# Editing a nanobody against PhnO

The site on this PhnO protein, from Cytophagales, posed a mixed chemical problem. A strand offered backbone hydrogen bonds, while a neighbouring helix interspersed hydrophobic side chains with charged and polar ones. A binder had to cover the greasy surfaces without stranding polar groups that it had displaced from water.

Target sequence: MQILAESPMAVVIRSATQQDGDAIYNFLCDLEDTTLNPTAFRAIFRHNLTNPLIHYLVADLNNKVIGFVSCHVQYLLHHTGKVGEIQELYVRPEFRGQRIGKQLMAAVDDLAQQHGFINLEVTTNQHRTATVQFYEQLAFHPTHCKLVKSLSS

Starting nanobody: QVQLVESGGGLVQAGGSLRLSCAASGRTSSINLMGWFRQAPGKEREFVAAIIRATGTTYYADSVKGRFTISRDNAKNTVYLQMNSLKPEDTAVYYCAAAVIVNLGNLGPSGFNYWGQGTQVTVSS

Predicted complex (target, then binder):
């Protein structure tokens, strides 16, 4: 029997584990166009993996992590409910245009439904117009401005 | 918003075979993991088998390895459990389960978000 090779596009959305830390570190360095402090990153990542209000999900293709999304949940007084904030969304460049970002966000939507979030929210750099369009296609609307005060250089 | 419906349960003699089916409907496109649990009277629901929809990778409880085979037909949104060499201790209500997010560190009931109603399997001696 001849079997066609399985598609390398067999992507699985799964919870991140400690073993994903190096891949996620590299993704976020690329996303932020900078070298993040690796010691601080690892400590924060380890801390956050045990927090039930923080959801780190990865896109896994044949045991290779190719994408990441983070959702931090807060109970907010002015919303009188739970709000999920997308802190990072990244897909490796060679896998973009293959709906991986949409698959990651579909998993976030499932979390939101299961846990009863009032809103999903995201803040993105205003210079990333393609990223804004991506979220708008997923029914996000730009309704607020983010103001930042730097406290250290 | 995912419904799971099991079928194929019944009465069979020890050493026999049965094939269970679970059809998923609703928002199935994001389902990544489907599997089977079972619950005998007075016992906790226990993991039997699971399959990752996209890759076909399978996981089995030790008590069923070599006798049970899980498979899927993604075009029909259906998973199957082929149960061979059945024993009286396999008697239970069998439940289909599904998850959007795969958590391989938790293949217990809390790792699955959608459940079927169950189908009875009775293995007579």

Residues are numbered sequentially along each chain, without an antibody scheme. All structures and changes in binding described here were predicted, and none was measured.

The starting nanobody met the strand and helix mainly through its CDR3 loop, with help from CDR2. Each step was compared with the reference, meaning the best design up to that point.

## 1. L104P

Once L104P was in the sequence, predicted affinity was far lower. The binder's Leu104, in CDR3, had made no consistent target contact, and the variant could not be placed reliably. Proline restricts the backbone, so it may have disturbed the loop in this sequence. The edit was dropped.

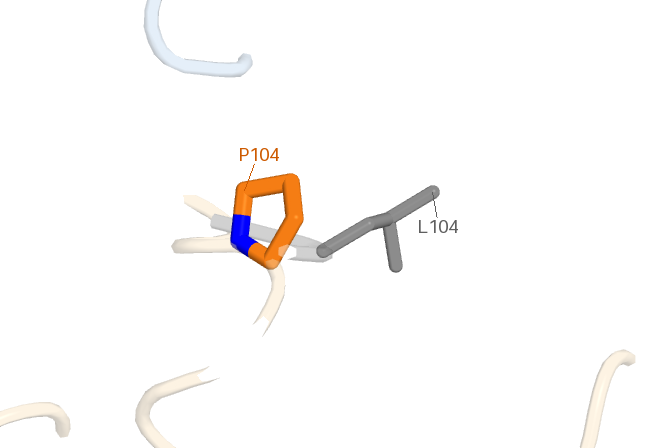
L104P, with no target residue near enough to draw; close-ups show the old side chain in gray, the new in orange and target residues in blue. Only one of the repeated predictions is pictured each time, with dashes for its possible hydrogen bonds; the discussion ignores those that don't recur across predictions.

## 2. T55P, N103R and Y114W

When T55P, N103R and Y114W were introduced together, predicted binding declined. Thr55 in CDR2 had brushed the target's Glu6, Ala10 and Val12. In CDR3, Asn103 had grazed target Ser15, and Tyr114 had hydrogen-bonded to target Asp110. Tryptophan lacks tyrosine's hydroxyl, but with an uncertain pose and simultaneous edits, no single cause could be assigned. None was kept.

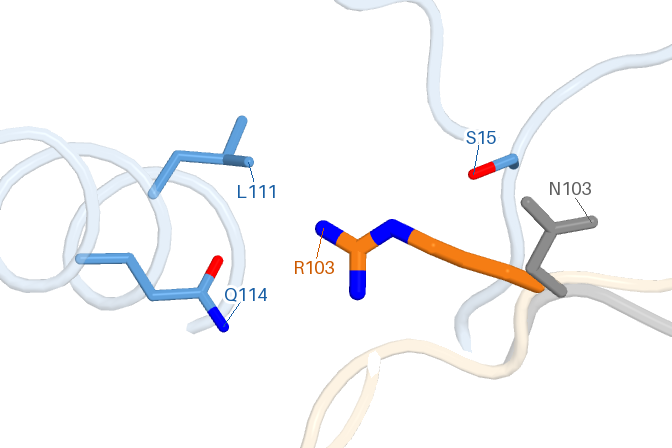
N103R with target Ser15, Leu111 and Gln114.

## 3. N103P

N103P, compared with the reference, was predicted to reduce affinity sharply. The binder's Asn103 had only skimmed target Ser15, but it directly followed Val102, whose backbone bonded to the target strand. Proline might have distorted that pairing, although no dependable pose emerged to show it. Asparagine stayed.

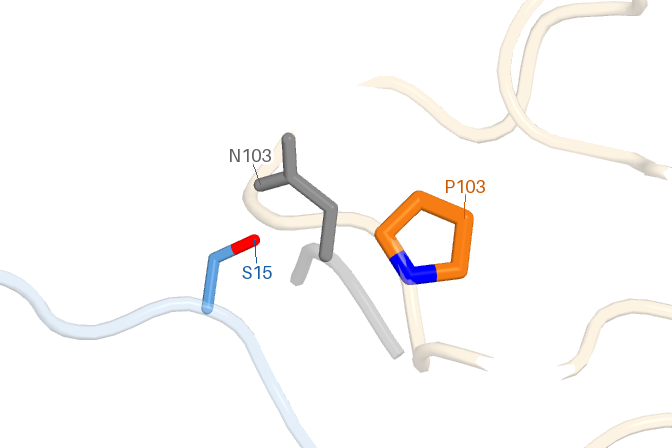
N103P beside target Ser15.

## 4. N32D

In comparison to the reference, the binder carrying N32D showed a large loss of predicted affinity and had no reliable pose. Asn32, in CDR1, had lain lightly against the target's Val11, Val12 and Ile13. Aspartate has nearly the same shape but is charged, which could be costly beside hydrophobic residues. The edit was discarded.

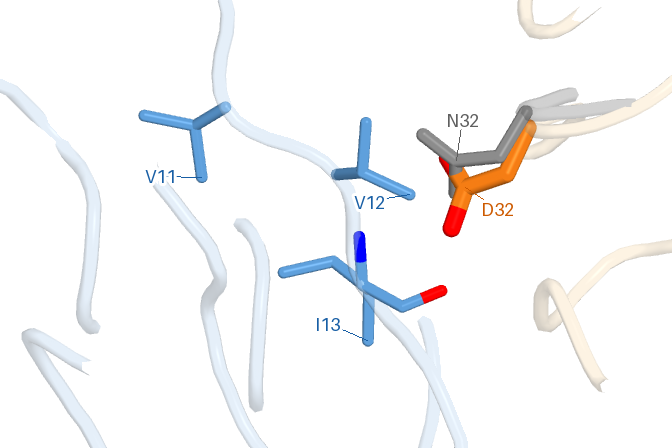
N32D, with the variant laid onto the earlier design's pose, beside target Val11, Val12 and Ile13.

## 5. I52L

With I52L in place, predicted affinity was much lower. Ile52, in CDR2, had rested against target Val12, whereas the leucine variant could not be docked with confidence. Leucine is equally large but branches farther from the backbone, suggesting that shape mattered here as well as hydrophobicity. Isoleucine remained.

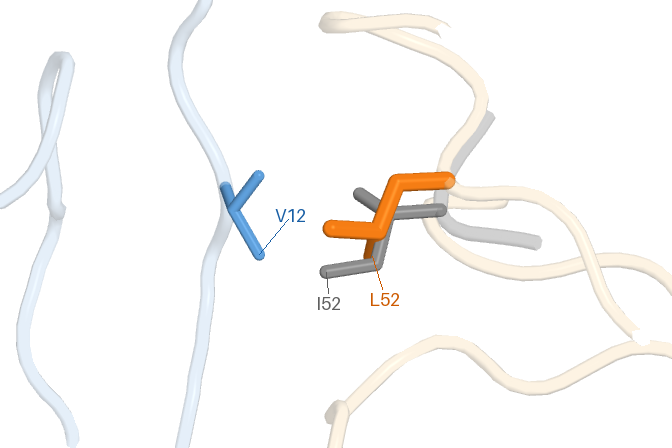
I52L next to target Val12.

## 6. N32E

When N32E entered the reference, predicted binding fell steeply. Glutamate brought a longer, charged side chain to where the binder's Asn32 had grazed target Val11, Val12 and Ile13. The pose was again uncertain, but extra reach evidently did not make an acid acceptable here. The reference was unchanged.

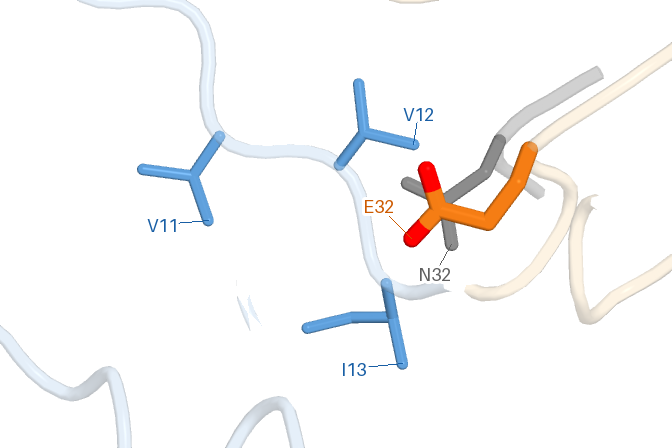
N32E beside target Val11, Val12 and Ile13.

## 7. N32G

N32G was predicted to enhance affinity greatly over the reference. Glycine gave up the faint contacts with target Val11, Val12 and Ile13, and the binder's Ile101 ceased to lean on target Ser15, so added contact did not explain the gain. Taken with both acids, the result suggested that a polar side chain was a burden here, or that CDR1 benefited from glycine's backbone freedom. This design became the reference.

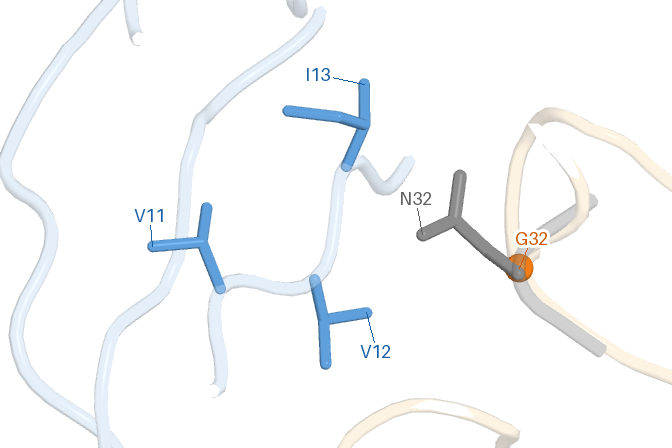
N32G beside target Val11, Val12 and Ile13.

## 8. T57N

Relative to the new reference, the binder carrying T57N showed essentially no change in predicted affinity. Neither threonine nor asparagine at this CDR2 position touched the target consistently, so exchanging these small polar residues probably mattered little. The edit was not carried forward.

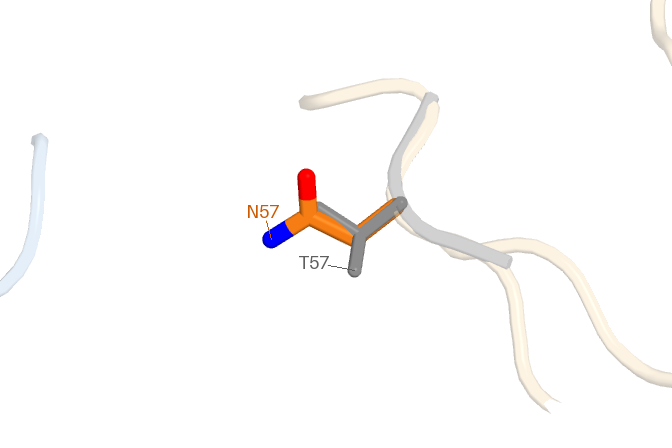
T57N, with no target residue near enough to draw.

## 9. V102I

Once V102I was present, predicted affinity was far lower. The binder's Val102 had nestled against target Val12 and Arg14 while forming backbone hydrogen bonds with Ile13 and Ser15. The variant had no trustworthy pose. Because such pairing holds two chains close, even one extra carbon may have crowded it. Valine stayed.

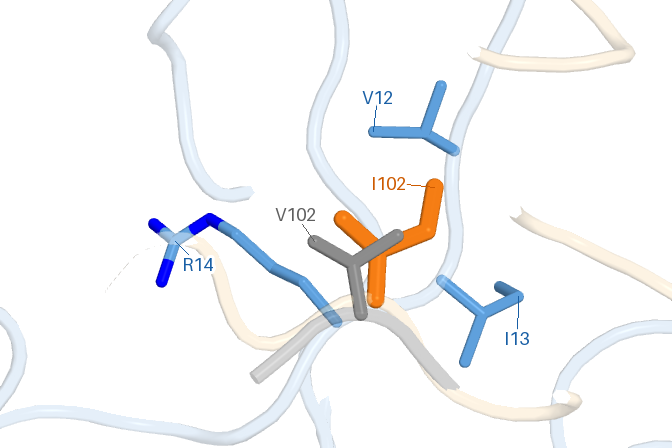
V102I with target Val12, Ile13 and Arg14.

## 10. I101L

When I101L was introduced, predicted binding declined heavily. Ile101, in CDR3, had bridged the target's strands and helix, lying against Arg14, Leu57, Ala107 and Leu111. Leucine yielded no convincing placement. Its different branching plausibly fitted this largely hydrophobic patch poorly, and isoleucine also takes to an extended backbone more readily. The edit was dropped.

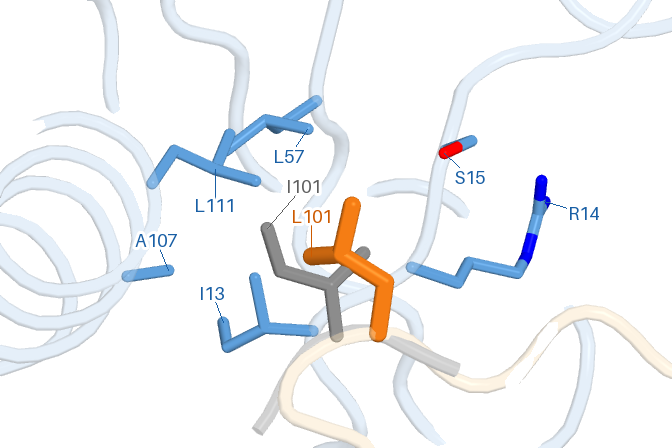
I101L among target Ile13, Arg14, Ser15, Leu57, Ala107 and Leu111.

## 11. V100I

V100I, set against the reference, was predicted to reduce affinity. The binder's Val100, in CDR3, had sat against Ala107 and Asp110 of the target helix, and isoleucine retained only Asp110. Meanwhile the binder's Asn103 settled more firmly against target Ser15. The larger side chain may have nudged the loop out of its better fit, and valine was kept.

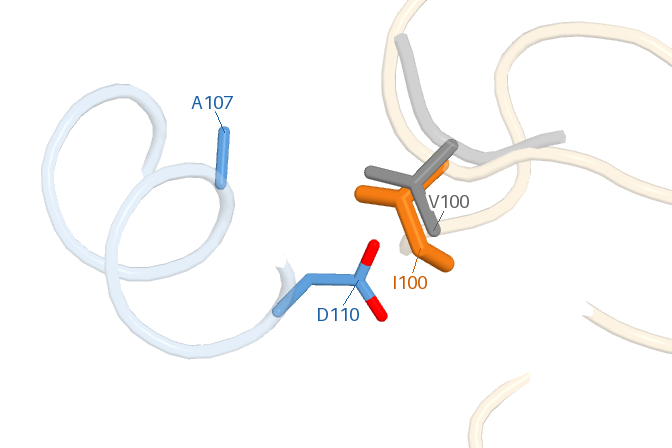
V100I with target Ala107 and Asp110.

## 12. R27Y, N103L and N113I

The binder carrying R27Y, N103L and N113I showed a large loss of predicted affinity against the reference. Arg27 in CDR1 had brushed target Ala106 and Asp109, and Asn103 had skimmed target Ser15. Asn113 in CDR3 had both lain against and hydrogen-bonded to target Gln114, a bond that isoleucine's side chain cannot make. That was one possible cost, but the pose was uncertain and no edit was isolated. All were discarded.

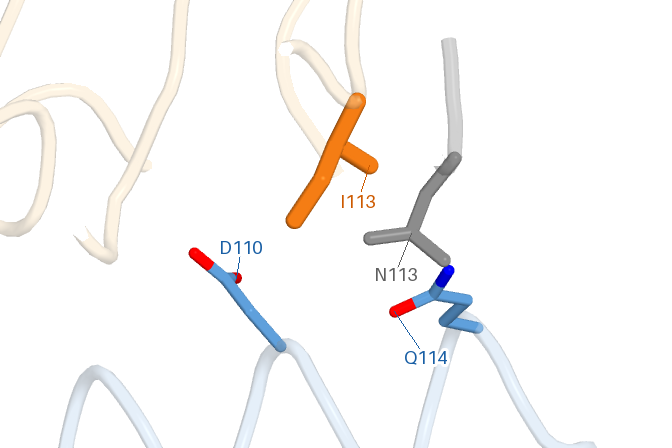
N113I with target Asp110 and Gln114.

## 13. R53W, N103T and L104P

With R53W, N103T and L104P in the sequence, predicted affinity was higher. In CDR2, Trp53 had no consistent target contact, like the arginine before it, and Thr103 grazed target Ser15 as asparagine had. Pro104, however, lay against target Arg14, Ser15 and Thr17, where leucine had made no lasting contact. The binder's Tyr114 also gained packing against target Asp110.

Proline's compact ring may have extended the contact along the strand, yet L104P alone had fared far worse in step 1. Its effect may therefore have depended on Gly32, Trp53 or Thr103, and no single edit could take the credit. All three joined the reference.

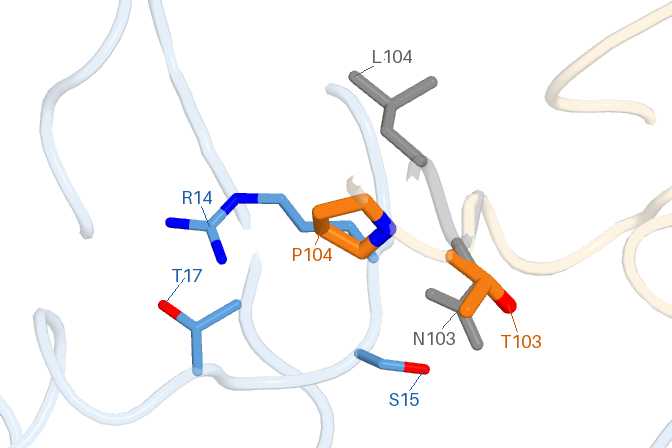
L104P and N103T with target Arg14, Ser15 and Thr17.

## 14. A54M

When A54M was introduced into that reference, predicted binding declined. Alanine and methionine at this CDR2 position both rested against target Ala10, so the contacts did not explain the loss. The long, flexible side chain may have cost freedom of motion without finding another partner. Alanine stayed.

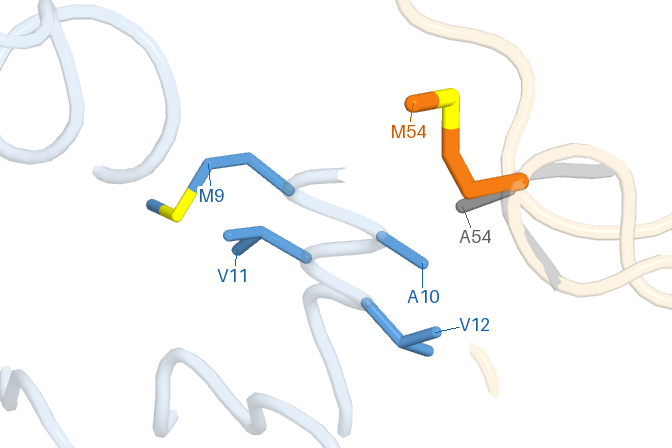
A54M with target Met9, Ala10, Val11 and Val12.

## 15. V100P

V100P was predicted to reduce affinity sharply compared with the reference. The binder's Val100 had fitted against target Ala107 and Asp110, while the proline variant could not be placed reliably. Proline may have bent CDR3 just before it met the strand. Together with V100I, this suggested a need for both valine's size and its backbone shape. The edit was dropped.

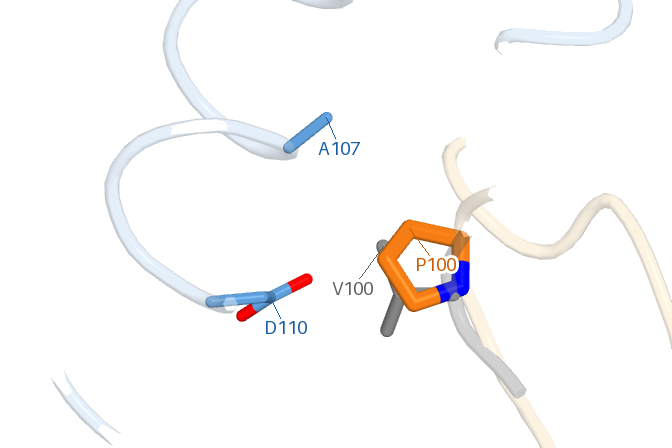
V100P with target Ala107 and Asp110.

## 16. A54G, T103P and Y114L

In comparison to the reference, the binder carrying A54G, T103P and Y114L showed a large loss of predicted affinity, with no dependable pose. Glycine removed the methyl group beside target Ala10, and leucine removed the ring and hydroxyl that had engaged target Asp110. Proline replaced a threonine grazing target Ser15, at a position where it had already fared poorly alone. Any of these could have contributed, and none was kept.

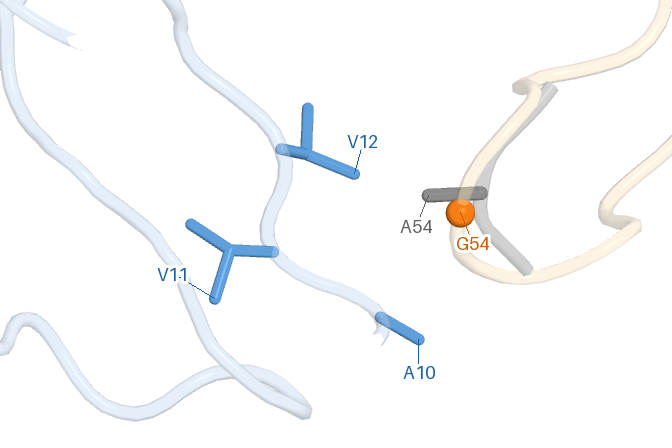
A54G with target Ala10, Val11 and Val12.

## The final design and what the target favored

The best design came from step 13 and carried N32G, R53W, N103T and L104P. It was predicted to bind far better than the starting nanobody, although confidence in its modelled interface was only moderate.

Final nanobody: QVQLVESGGGLVQAGGSLRLSCAASGRTSSIGLMGWFRQAPGKEREFVAAIIWATGTTYYADSVKGRFTISRDNAKNTVYLQMNSLKPEDTAVYYCAAAVIVTPGNLGPSGFNYWGQGTQVTVSS

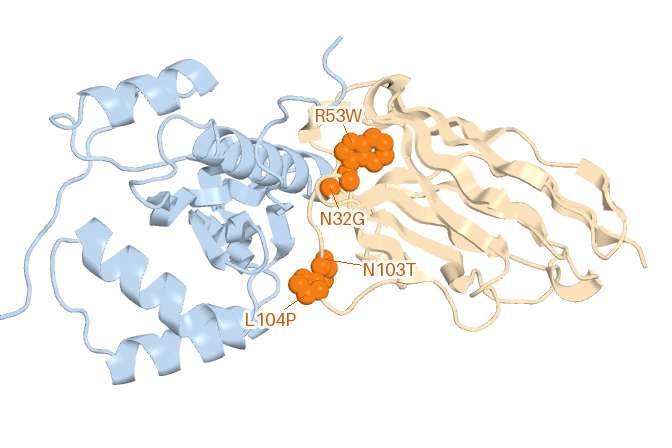
The final complex, with the target in pale blue, the binder in pale orange and the side chains that differ from the start as orange spheres.

The predictions favored a closely fitted core of β-branched hydrophobic residues in CDR3. This meant Val100 against target Ala107 and Asp110, Ile101 against Arg14, Leu57, Ala107 and Leu111, and Val102 pairing its backbone with Ile13 and Ser15. In CDR2, they favored Ile52 against target Val12 and a small Ala54 against Ala10.

Along the helix, the favored design used side chains able to hydrogen-bond: binder Tyr114 to target Asp110, binder Asn113 to target Gln114, and framework Gln1 to target Gln113. The first two were changed only in combination with other edits and the last never, so their individual worth remained uncertain.

Glycine was preferred at binder position 32, while Pro104 was favored only in a design that also held Gly32, Trp53 and Thr103. The predictions argued against acids at position 32, proline at 100 or 103, methionine at 54, and even conservative swaps among valine, isoleucine and leucine in the core.